# Reading a nanobody interface on a DUF3775 protein

The target is a DUF3775 domain-containing protein from Flavonifractor plautii, or possibly one domain of it. The binder, a nanobody (VHH), addresses a site made of helices and an adjoining loop. Nothing here is tested in a laboratory: the structures and all effects on binding are a model's predictions.

Target sequence: MIDTAIVRRVIELARFRENAYRTYMNTHFPNDPTIDLGADHHLDSKEFQQYDKYDRELIHYLLELNYENVLDLEALMFLGRGDDSSFSAARDYLAETYPSSEGKGIAVDYLSSKGPLADYLESGLELL

Starting nanobody: EVQLVESGGGLVQAGGSLRLSCVASGITIRGRRMAWYRQPPGNERDWVATILVSSSFYADSVKGRFTVSRDNAKNTLYLQMNSLEPEDTATYYCWDNNKDIWGQGTLVTVSS

Computed backbone of the complex, before any changes:
């Protein structure tokens, strides 16, 4: 059983990060919003520091979750992204692929790496 | 065009230390989310550490023993590994999140 309170908290943190990133890009690259993040530009700006802060908070929150919650989040993301047709199929795949709790780190790193994470999770919730 | 090249692996006694390097070309590592992964012989790849701009995160199995860092002037990511144990034996890879690019790996063997 997926914990929707955890899912909604992750969505909130991912939205903060996404909005902070958008503010950074709009502020410093108004003529070229597709410029590659991580170039040598504006990394000491308050806008980038805010993005970085929310990125840290998201990763920290995910690392504090128990293993089952992290796999539920990843399965929900696969459902919402269209990788799988049902939550149970995605969850079974992940349990087989990561049979021990040592796979939590891989899952957290993968989840937190996705810019559209909030959209994926919201879509996944709608498809349950 | 983008390449990550790991080095610094080798044979080391338990309790010893190694420093791995990952030299990047085709990208600037400054400000980028990067990570170290490892693959023990006969097992799946496992997460070791992730470095952001101002913070780092570590797998529980290496926390307190390993430190990830970067040298922006040399465009190089480092993994300092202390108090090595036989369970740390693996091929170590660096990874760039943005391009989803892996290096070729560098083998670390820790003997008891």
């Amino acid at each position: 059983m997926i914990d929707t309170a955890i899912v909604r908290r992750v969505i909130e943190l991912a939205r903060f990060r996404e909005n902070a990133y958008r503010t950074y890009m709009n502020t410093h690259f108004p003529n070229d919003p597709t410029i590659d993040l991580g170039a040598d530009h504006h990394l000491d700006s308050k806008e980038f520091q805010q993005y970085d802060k929310y990125d840290r908070e998201l990763i920290h929150y995910l690392l504090e979750l128990n293993y089952e919650n992290v796999l539920d989040l990843e399965a929900l993301m696969f459902l919402g992204r269209g990788d799988d047709s049902s939550f149970s199929a995605a969850r079974d795949y992940l349990a087989e692929t990561y049979p021990s709790s040592e796979g939590k780190g891989i899952a957290v790193d993968y989840l937190s790496s996705k810019g559209p994470l909030a959209d994926y999770l919201e879509s996944g919730l709608e498809l349950l | 065009e983008v390449q990550l090249v790991e080095s610094g692996g080798g044979l080391v006694q338990a309790g010893g230390s190694l420093r791995l390097s990952c030299v990047a070309s085709g990208i600037t590592i400054r400000g980028r989310r990067m990570a170290w992964y490892r693959q023990p012989p006969g097992n799946e790849r496992d997460w070791v550490a992730t470095i952001l701009v101002s913070s780092s995160f570590y797998a529980d199995s290496v926390k307190g023993r390993f430190t990830v860092s970067r040298d922006n002037a040399k465009n190089t990511l480092y993994l300092q590994m202390n108090s090595l144990e036989p369970e740390d034996t693996a091929t170590y890879y660096c990874w760039d999140n943005n391009k989803d690019i892996w290096g070729q790996g560098t083998l670390v063997t820790v003997s008891s």

Numbering runs sequentially along each chain, without an antibody numbering scheme. The target's acidic loop spans D36 to D44, and its helices present D52 to L63 and E102 to S113. Each round swaps binder residues in the reference, the best design so far, which at first is the starting nanobody.

## CDR1 and CDR2 across the site

Round 1. Binder S54 in CDR2 hydrogen-bonds to target D52 and R56. What does S54->G do?

Result: The swap is expected to hurt. Glycine only grazes D52, and the missing hydroxyl probably costs more than a new salt bridge from binder K99 to target D36 returns.

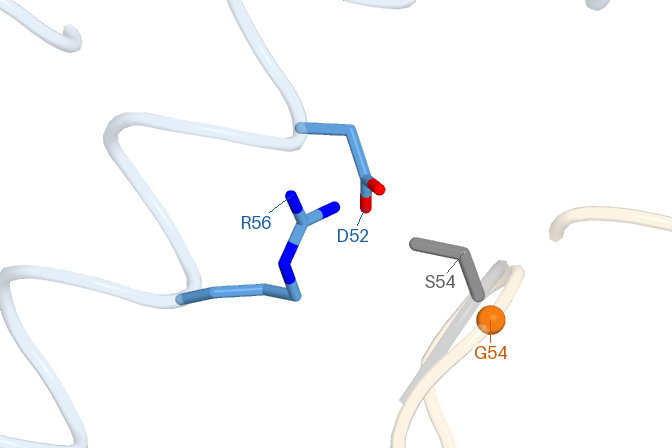
S54->G beside target D52 and R56, with the old side chain gray, the new one orange and the target's residues blue. In every panel, a dashed line is a polar contact in that particular model; a bond that most other predictions lack is treated as absent in the text.

Round 2. Binder R32 in CDR1 pairs with target D36 and touches G38, while S55 in CDR2 rests against target R56. How does R32->M + S55->K fare?

Result: By the model, this variant is far less likely to bind, and it cannot be placed reliably. Losing a salt bridge or bringing lysine near an arginine could each be responsible.

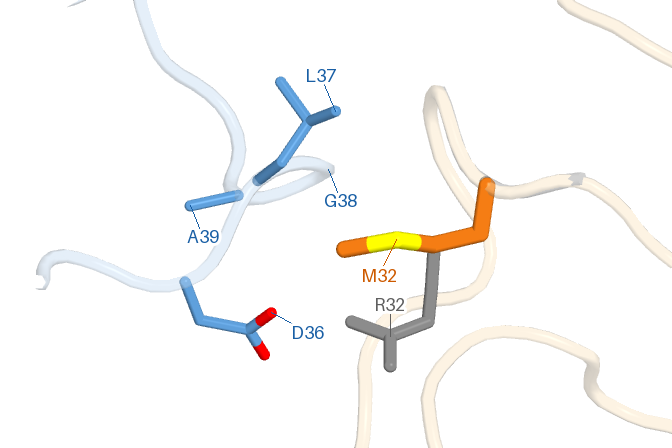
R32->M, overlaid on the earlier pose, with target D36, L37, G38 and A39.

Round 3. Binder L52 in CDR2 lies against target D55, R56 and I59. What follows from L52->V?

Result: It is predicted to be harmful. Valine makes only faint contact with those residues and target D52, so it is probably too short to fill the space.

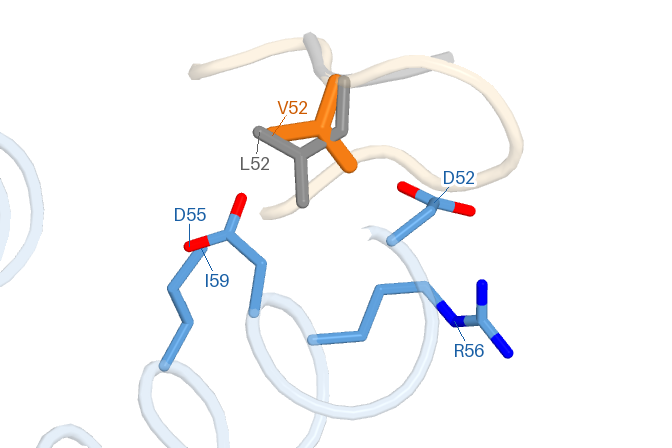
L52->V with target D52, D55, R56 and I59.

Round 4. Binder S54 still bonds to target D52 and R56. What about S54->E?

Result: The model expects it to hurt badly and finds no dependable binding position. Glutamate could pair with arginine, but here it probably crowds a serine-sized space and repels D52.

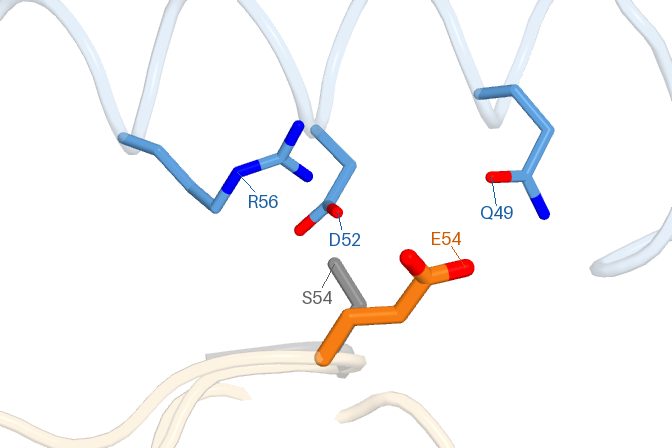
S54->E with target Q49, D52 and R56.

Round 5. Binder G31 in CDR1 brushes target G38, L43 and F48. What is the effect of G31->F?

Result: Binding becomes much less likely, by the model, with no trustworthy arrangement of the complex. A rigid aromatic ring may not fit this space.

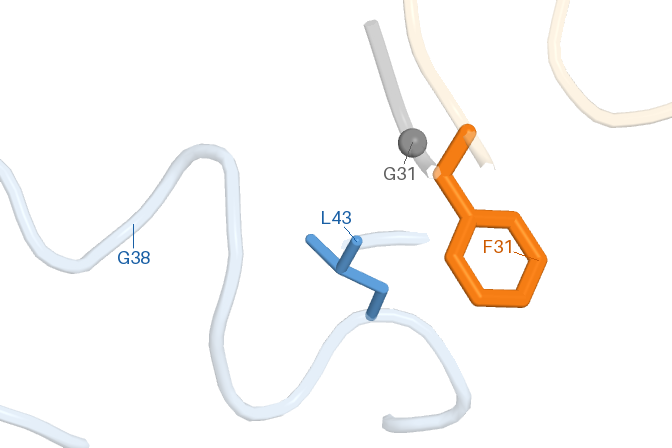
G31->F with target G38 and L43.

## CDR2 and CDR3 along the helices

Round 6. Binder S55 touches target R56, and N97 in CDR3 touches target S113. How does S55->E + N97->S compare?

Result: The pair is expected to help and becomes the reference. E55 forms a salt bridge with R56 and a hydrogen bond with target H60. S97 hardly reaches S113, and binder W47 loses contact with target L63. An acid meeting a basic patch is the plausible gain, though neither swap is tested alone.

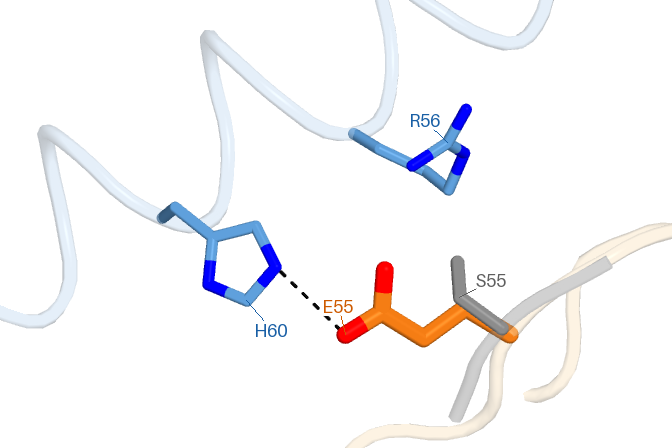
S55->E with target R56 and H60.

Round 7. Binder W95 in CDR3 skims target D109, Y110 and S113. What does W95->M change?

Result: The model rates this design more likely to bind, so M95 is carried forward. Methionine keeps only a light touch on D109, and the contacts do not explain the gain.

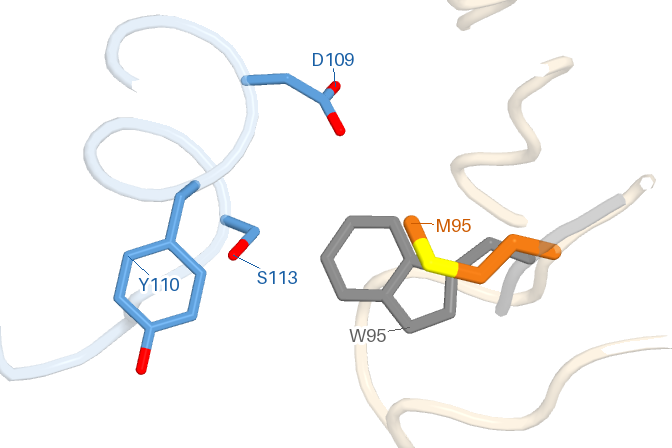
W95->M with target D109, Y110 and S113.

## CDR1, CDR3 and the acidic loop

Round 8. Binder R30 in CDR1 now lies against target D40 and L43, forming a salt bridge with D40. What happens with R30->I?

Result: The swap is predicted to be harmless but no real help, so the reference stands. Isoleucine keeps both neighbors without the charge, and binder R33 loses its salt bridge with target D109. A positive charge at position 30 seems dispensable.

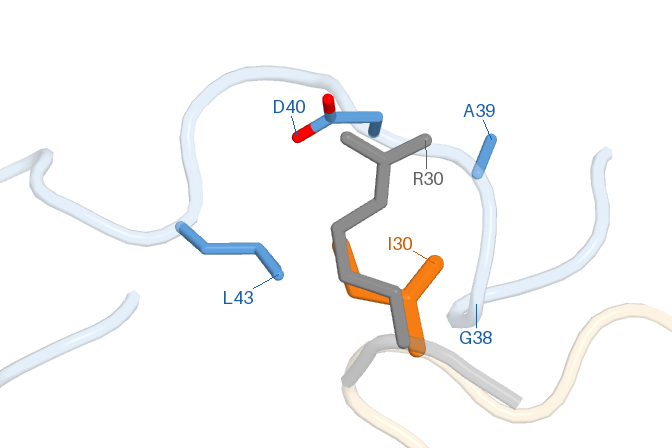
R30->I with target G38, A39, D40 and L43.

Round 9. Binder T28 in CDR1 grazes target G38, and N98 in CDR3 grazes target S113. How does T28->I + N98->T do?

Result: Predicted binding is about unchanged, and neither swap is kept. I28 settles against G38, T98 has no lasting contact, and binder S97 gains a hydrogen bond to target D109. These small changes may offset each other.

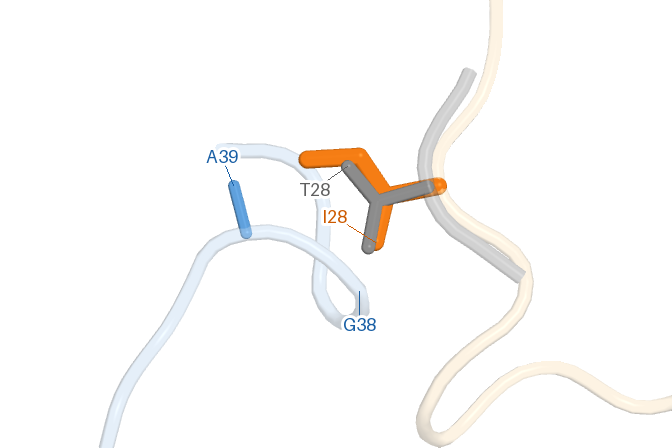
T28->I with target G38 and A39.

Round 10. Binder G31 now just brushes target L43. What does G31->L bring?

Result: It is predicted to be helpful and joins the reference. Leucine nestles among target H42, L43, D44 and F48. Binder T28 gains a backbone-to-backbone hydrogen bond with target D40 and contact with H41, while R32 gives up target D36 and bonds to the backbone of A39. Binder V53 leaves F48. Leucine probably fills a hollow that glycine leaves empty and the stiffer phenylalanine cannot fit, seating CDR1 along the loop.

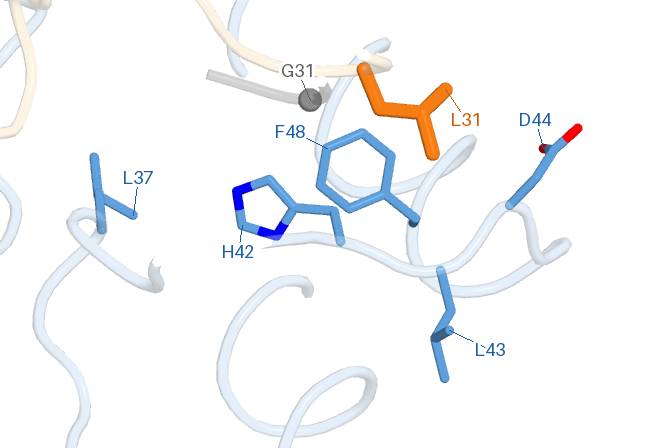
G31->L with target L37, H42, L43, D44 and F48.

Round 11. Binder S97 lightly touches target D109 and S113. What is predicted for S97->G?

Result: This swap is expected to hurt greatly. Glycine still brushes S113, but farther away binder T28 loses target D40 and H41, and L31 loses target H42. The local contacts explain little; a more flexible CDR3 may unsettle CDR1.

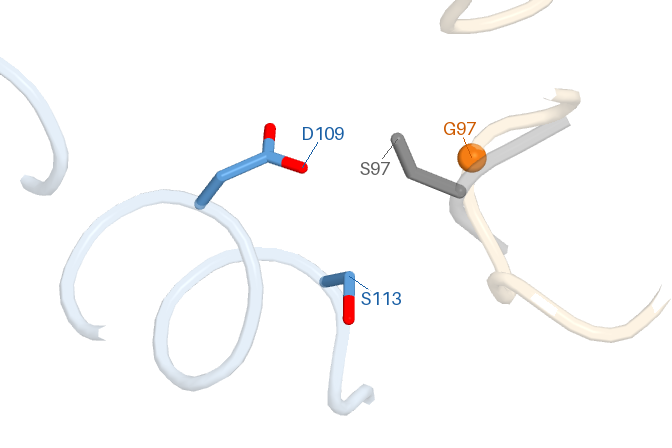
S97->G with target D109 and S113.

Round 12. Binder R32 lies against target D40 and hydrogen-bonds to the backbone of A39 and D40. How does R32->K compare?

Result: The design is far less likely to bind, by the model. Lysine pairs with target D36 instead, and binder T28 and L31 lose the same contacts as in round 11. Charge alone seems insufficient: arginine's branched tip can donate hydrogen bonds in a pattern lysine cannot copy.

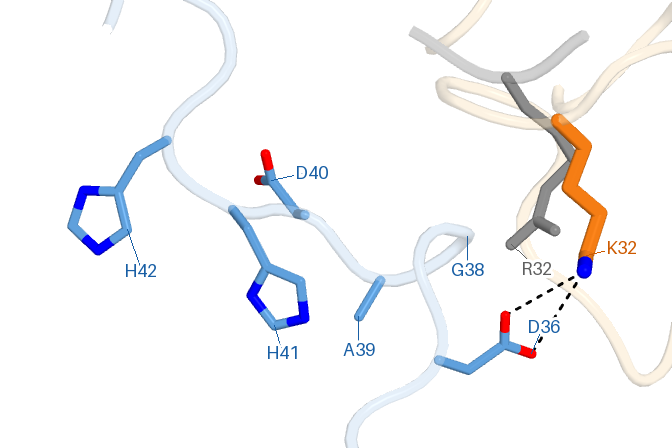
R32->K with target D36, G38, A39, D40, H41 and H42.

## The loop and helices together

Round 13. Binder R32 holds the target's loop backbone, and F57 in CDR2 covers target R56, I59, H60 and L63. What comes of R32->F + F57->Y?

Result: The combination is predicted to be very harmful. The binder shifts, with F32 lying against target Y21, F48 and Y51, and CDR1 losing contacts along the loop. Y57 hydrogen-bonds to H60 but leaves R56. Round 12 makes the loss of arginine the likelier cause, though tyrosine is not tested alone.

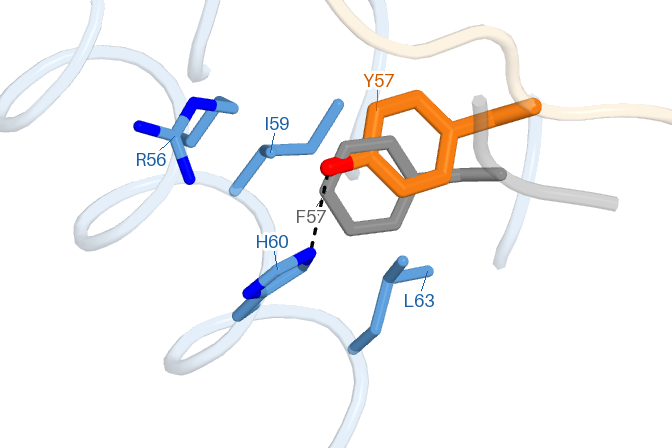
F57->Y with target R56, I59, H60 and L63.

Round 14. Binder E55 bonds to target R56 and H60, while K99 in CDR3 pairs with target D40 and bonds to the backbone of G38. What does E55->S + K99->N do?

Result: The model expects the pair to hurt severely. S55 merely rests against R56, N99 makes no stable contact, and binder T28 and L31 again lose loop contacts. Each swap removes a salt bridge, so either or both may explain the drop.

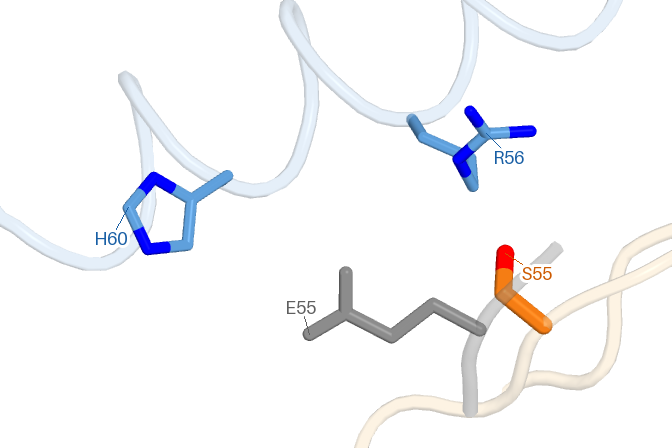
E55->S with target R56 and H60.

Round 15. Binder G26 in CDR1 grazes target D40, and S54 hydrogen-bonds to target D52 and R56. How does G26->D + S54->R fare?

Result: Binding is much less likely, by the model. The binder moves, R54 pairs with target D44 instead, and D26 finds no steady partner. Arginine may be too long for serine's place, and aspartate may be repelled by the acidic loop; their effects cannot be separated.

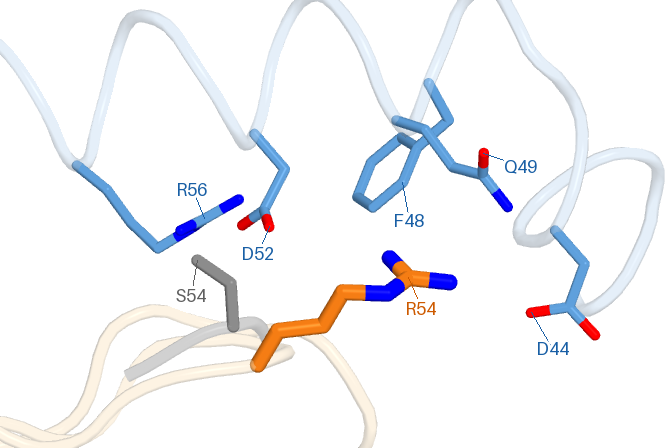
S54->R with target D44, F48, Q49, D52 and R56.

Round 16. Binder R33 in CDR1 sits near target R17, forms salt bridges with D55 and D109, bonds to S112 and touches S113. Binder L52 lies against target D55, R56 and I59. What follows from R33->Y + L52->W?

Result: Predicted harm is large, and the model cannot settle on a placement. Tyrosine cannot replace the salt bridges and tryptophan may overfill leucine's space, so both are suspects.

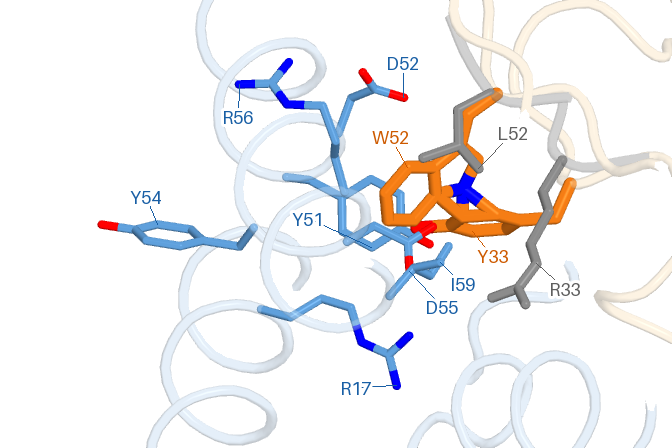
R33->Y + L52->W, overlaid on the earlier pose, with target R17, Y51, D52, Y54, D55, R56 and I59.

Round 17. Binder T28 shares a backbone hydrogen bond with target D40 and touches H41. What about T28->R?

Result: The swap is expected to hurt a great deal. Arginine only skims target G38, while binder L31 loses target H42 and D44, and R32 loses its bond to target A39. Despite the nearby acids, a long side chain probably disrupts the close backbone approach. Isoleucine, tolerated in round 9, is shorter and was tried before that approach formed.

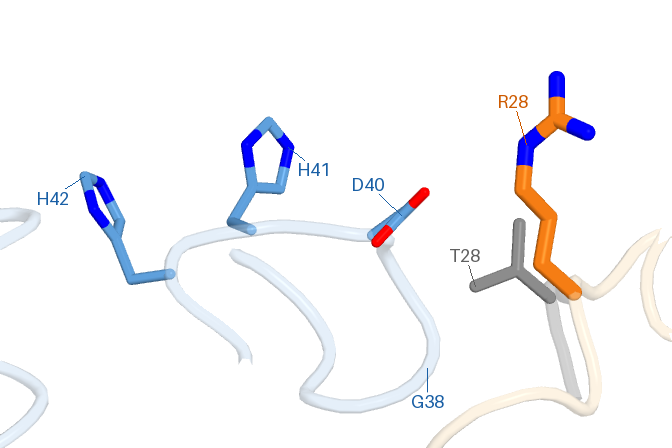
T28->R with target G38, D40, H41 and H42.

Round 18. Binder R33 links target D55, D109 and S112, and V53 in CDR2 touches target D52 and bonds to it through the backbone. What is the effect of R33->L + V53->L?

Result: By the model, this design is far less likely to bind, and its position on the target is uncertain. As in round 16, R33's polar network is removed, a likely cause, although the larger residue at 53 may contribute.

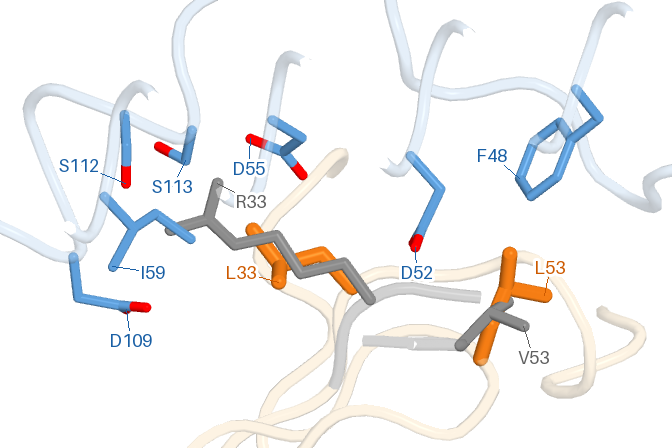
R33->L + V53->L, overlaid on the earlier pose, with target F48, D52, D55, I59, D109, S112 and S113.

## What this target wants from a binder

The best design is the reference from round 10, carrying G31->L + S55->E + W95->M + N97->S. The model places it confidently and rates it far more likely to bind than the starting nanobody.

Best design: EVQLVESGGGLVQAGGSLRLSCVASGITIRLRRMAWYRQPPGNERDWVATILVSESFYADSVKGRFTVSRDNAKNTLYLQMNSLEPEDTATYYCMDSNKDIWGQGTLVTVSS

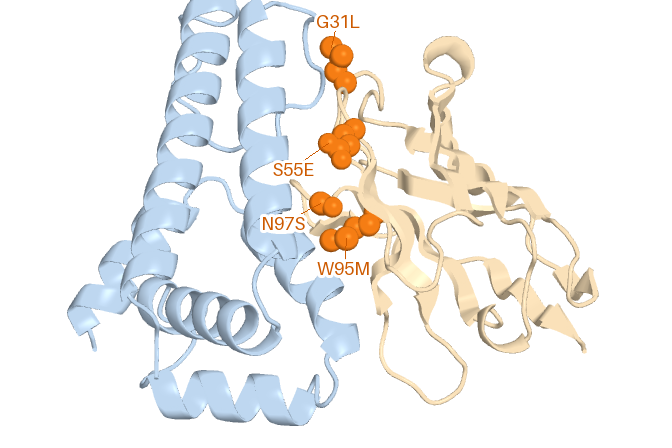
The whole complex, with the target pale blue, the binder pale orange and the side chains that differ from the start as orange spheres.

Along the target's acidic loop, the predictions favor leucine at binder position 31 against L43 and F48, arginine at 32 for the loop backbone, and a compact threonine at 28. Binder K99 adds a salt bridge to target D40, while position 30 tolerates isoleucine.

On the helices, they favor a small hydrogen-bonding serine at binder position 54 and leucine at 52. Glutamate at 55 suits target R56 and H60, and arginine at 33 spans target D55 and D109, though both are judged only from paired swaps. Binder F57 covers target I59 and L63, and framework residues Y37 and W47, along with T50 in CDR2, meet target D109. Methionine at 95 and serine at 97 are preferred for reasons the contacts leave unclear.

The predictions argue against glycine at binder positions 54 and 97, valine at 52, phenylalanine at 31, lysine at 32, and long charged side chains at 28 or 54. Matching the target's charge appears useful only when the side chain also fits.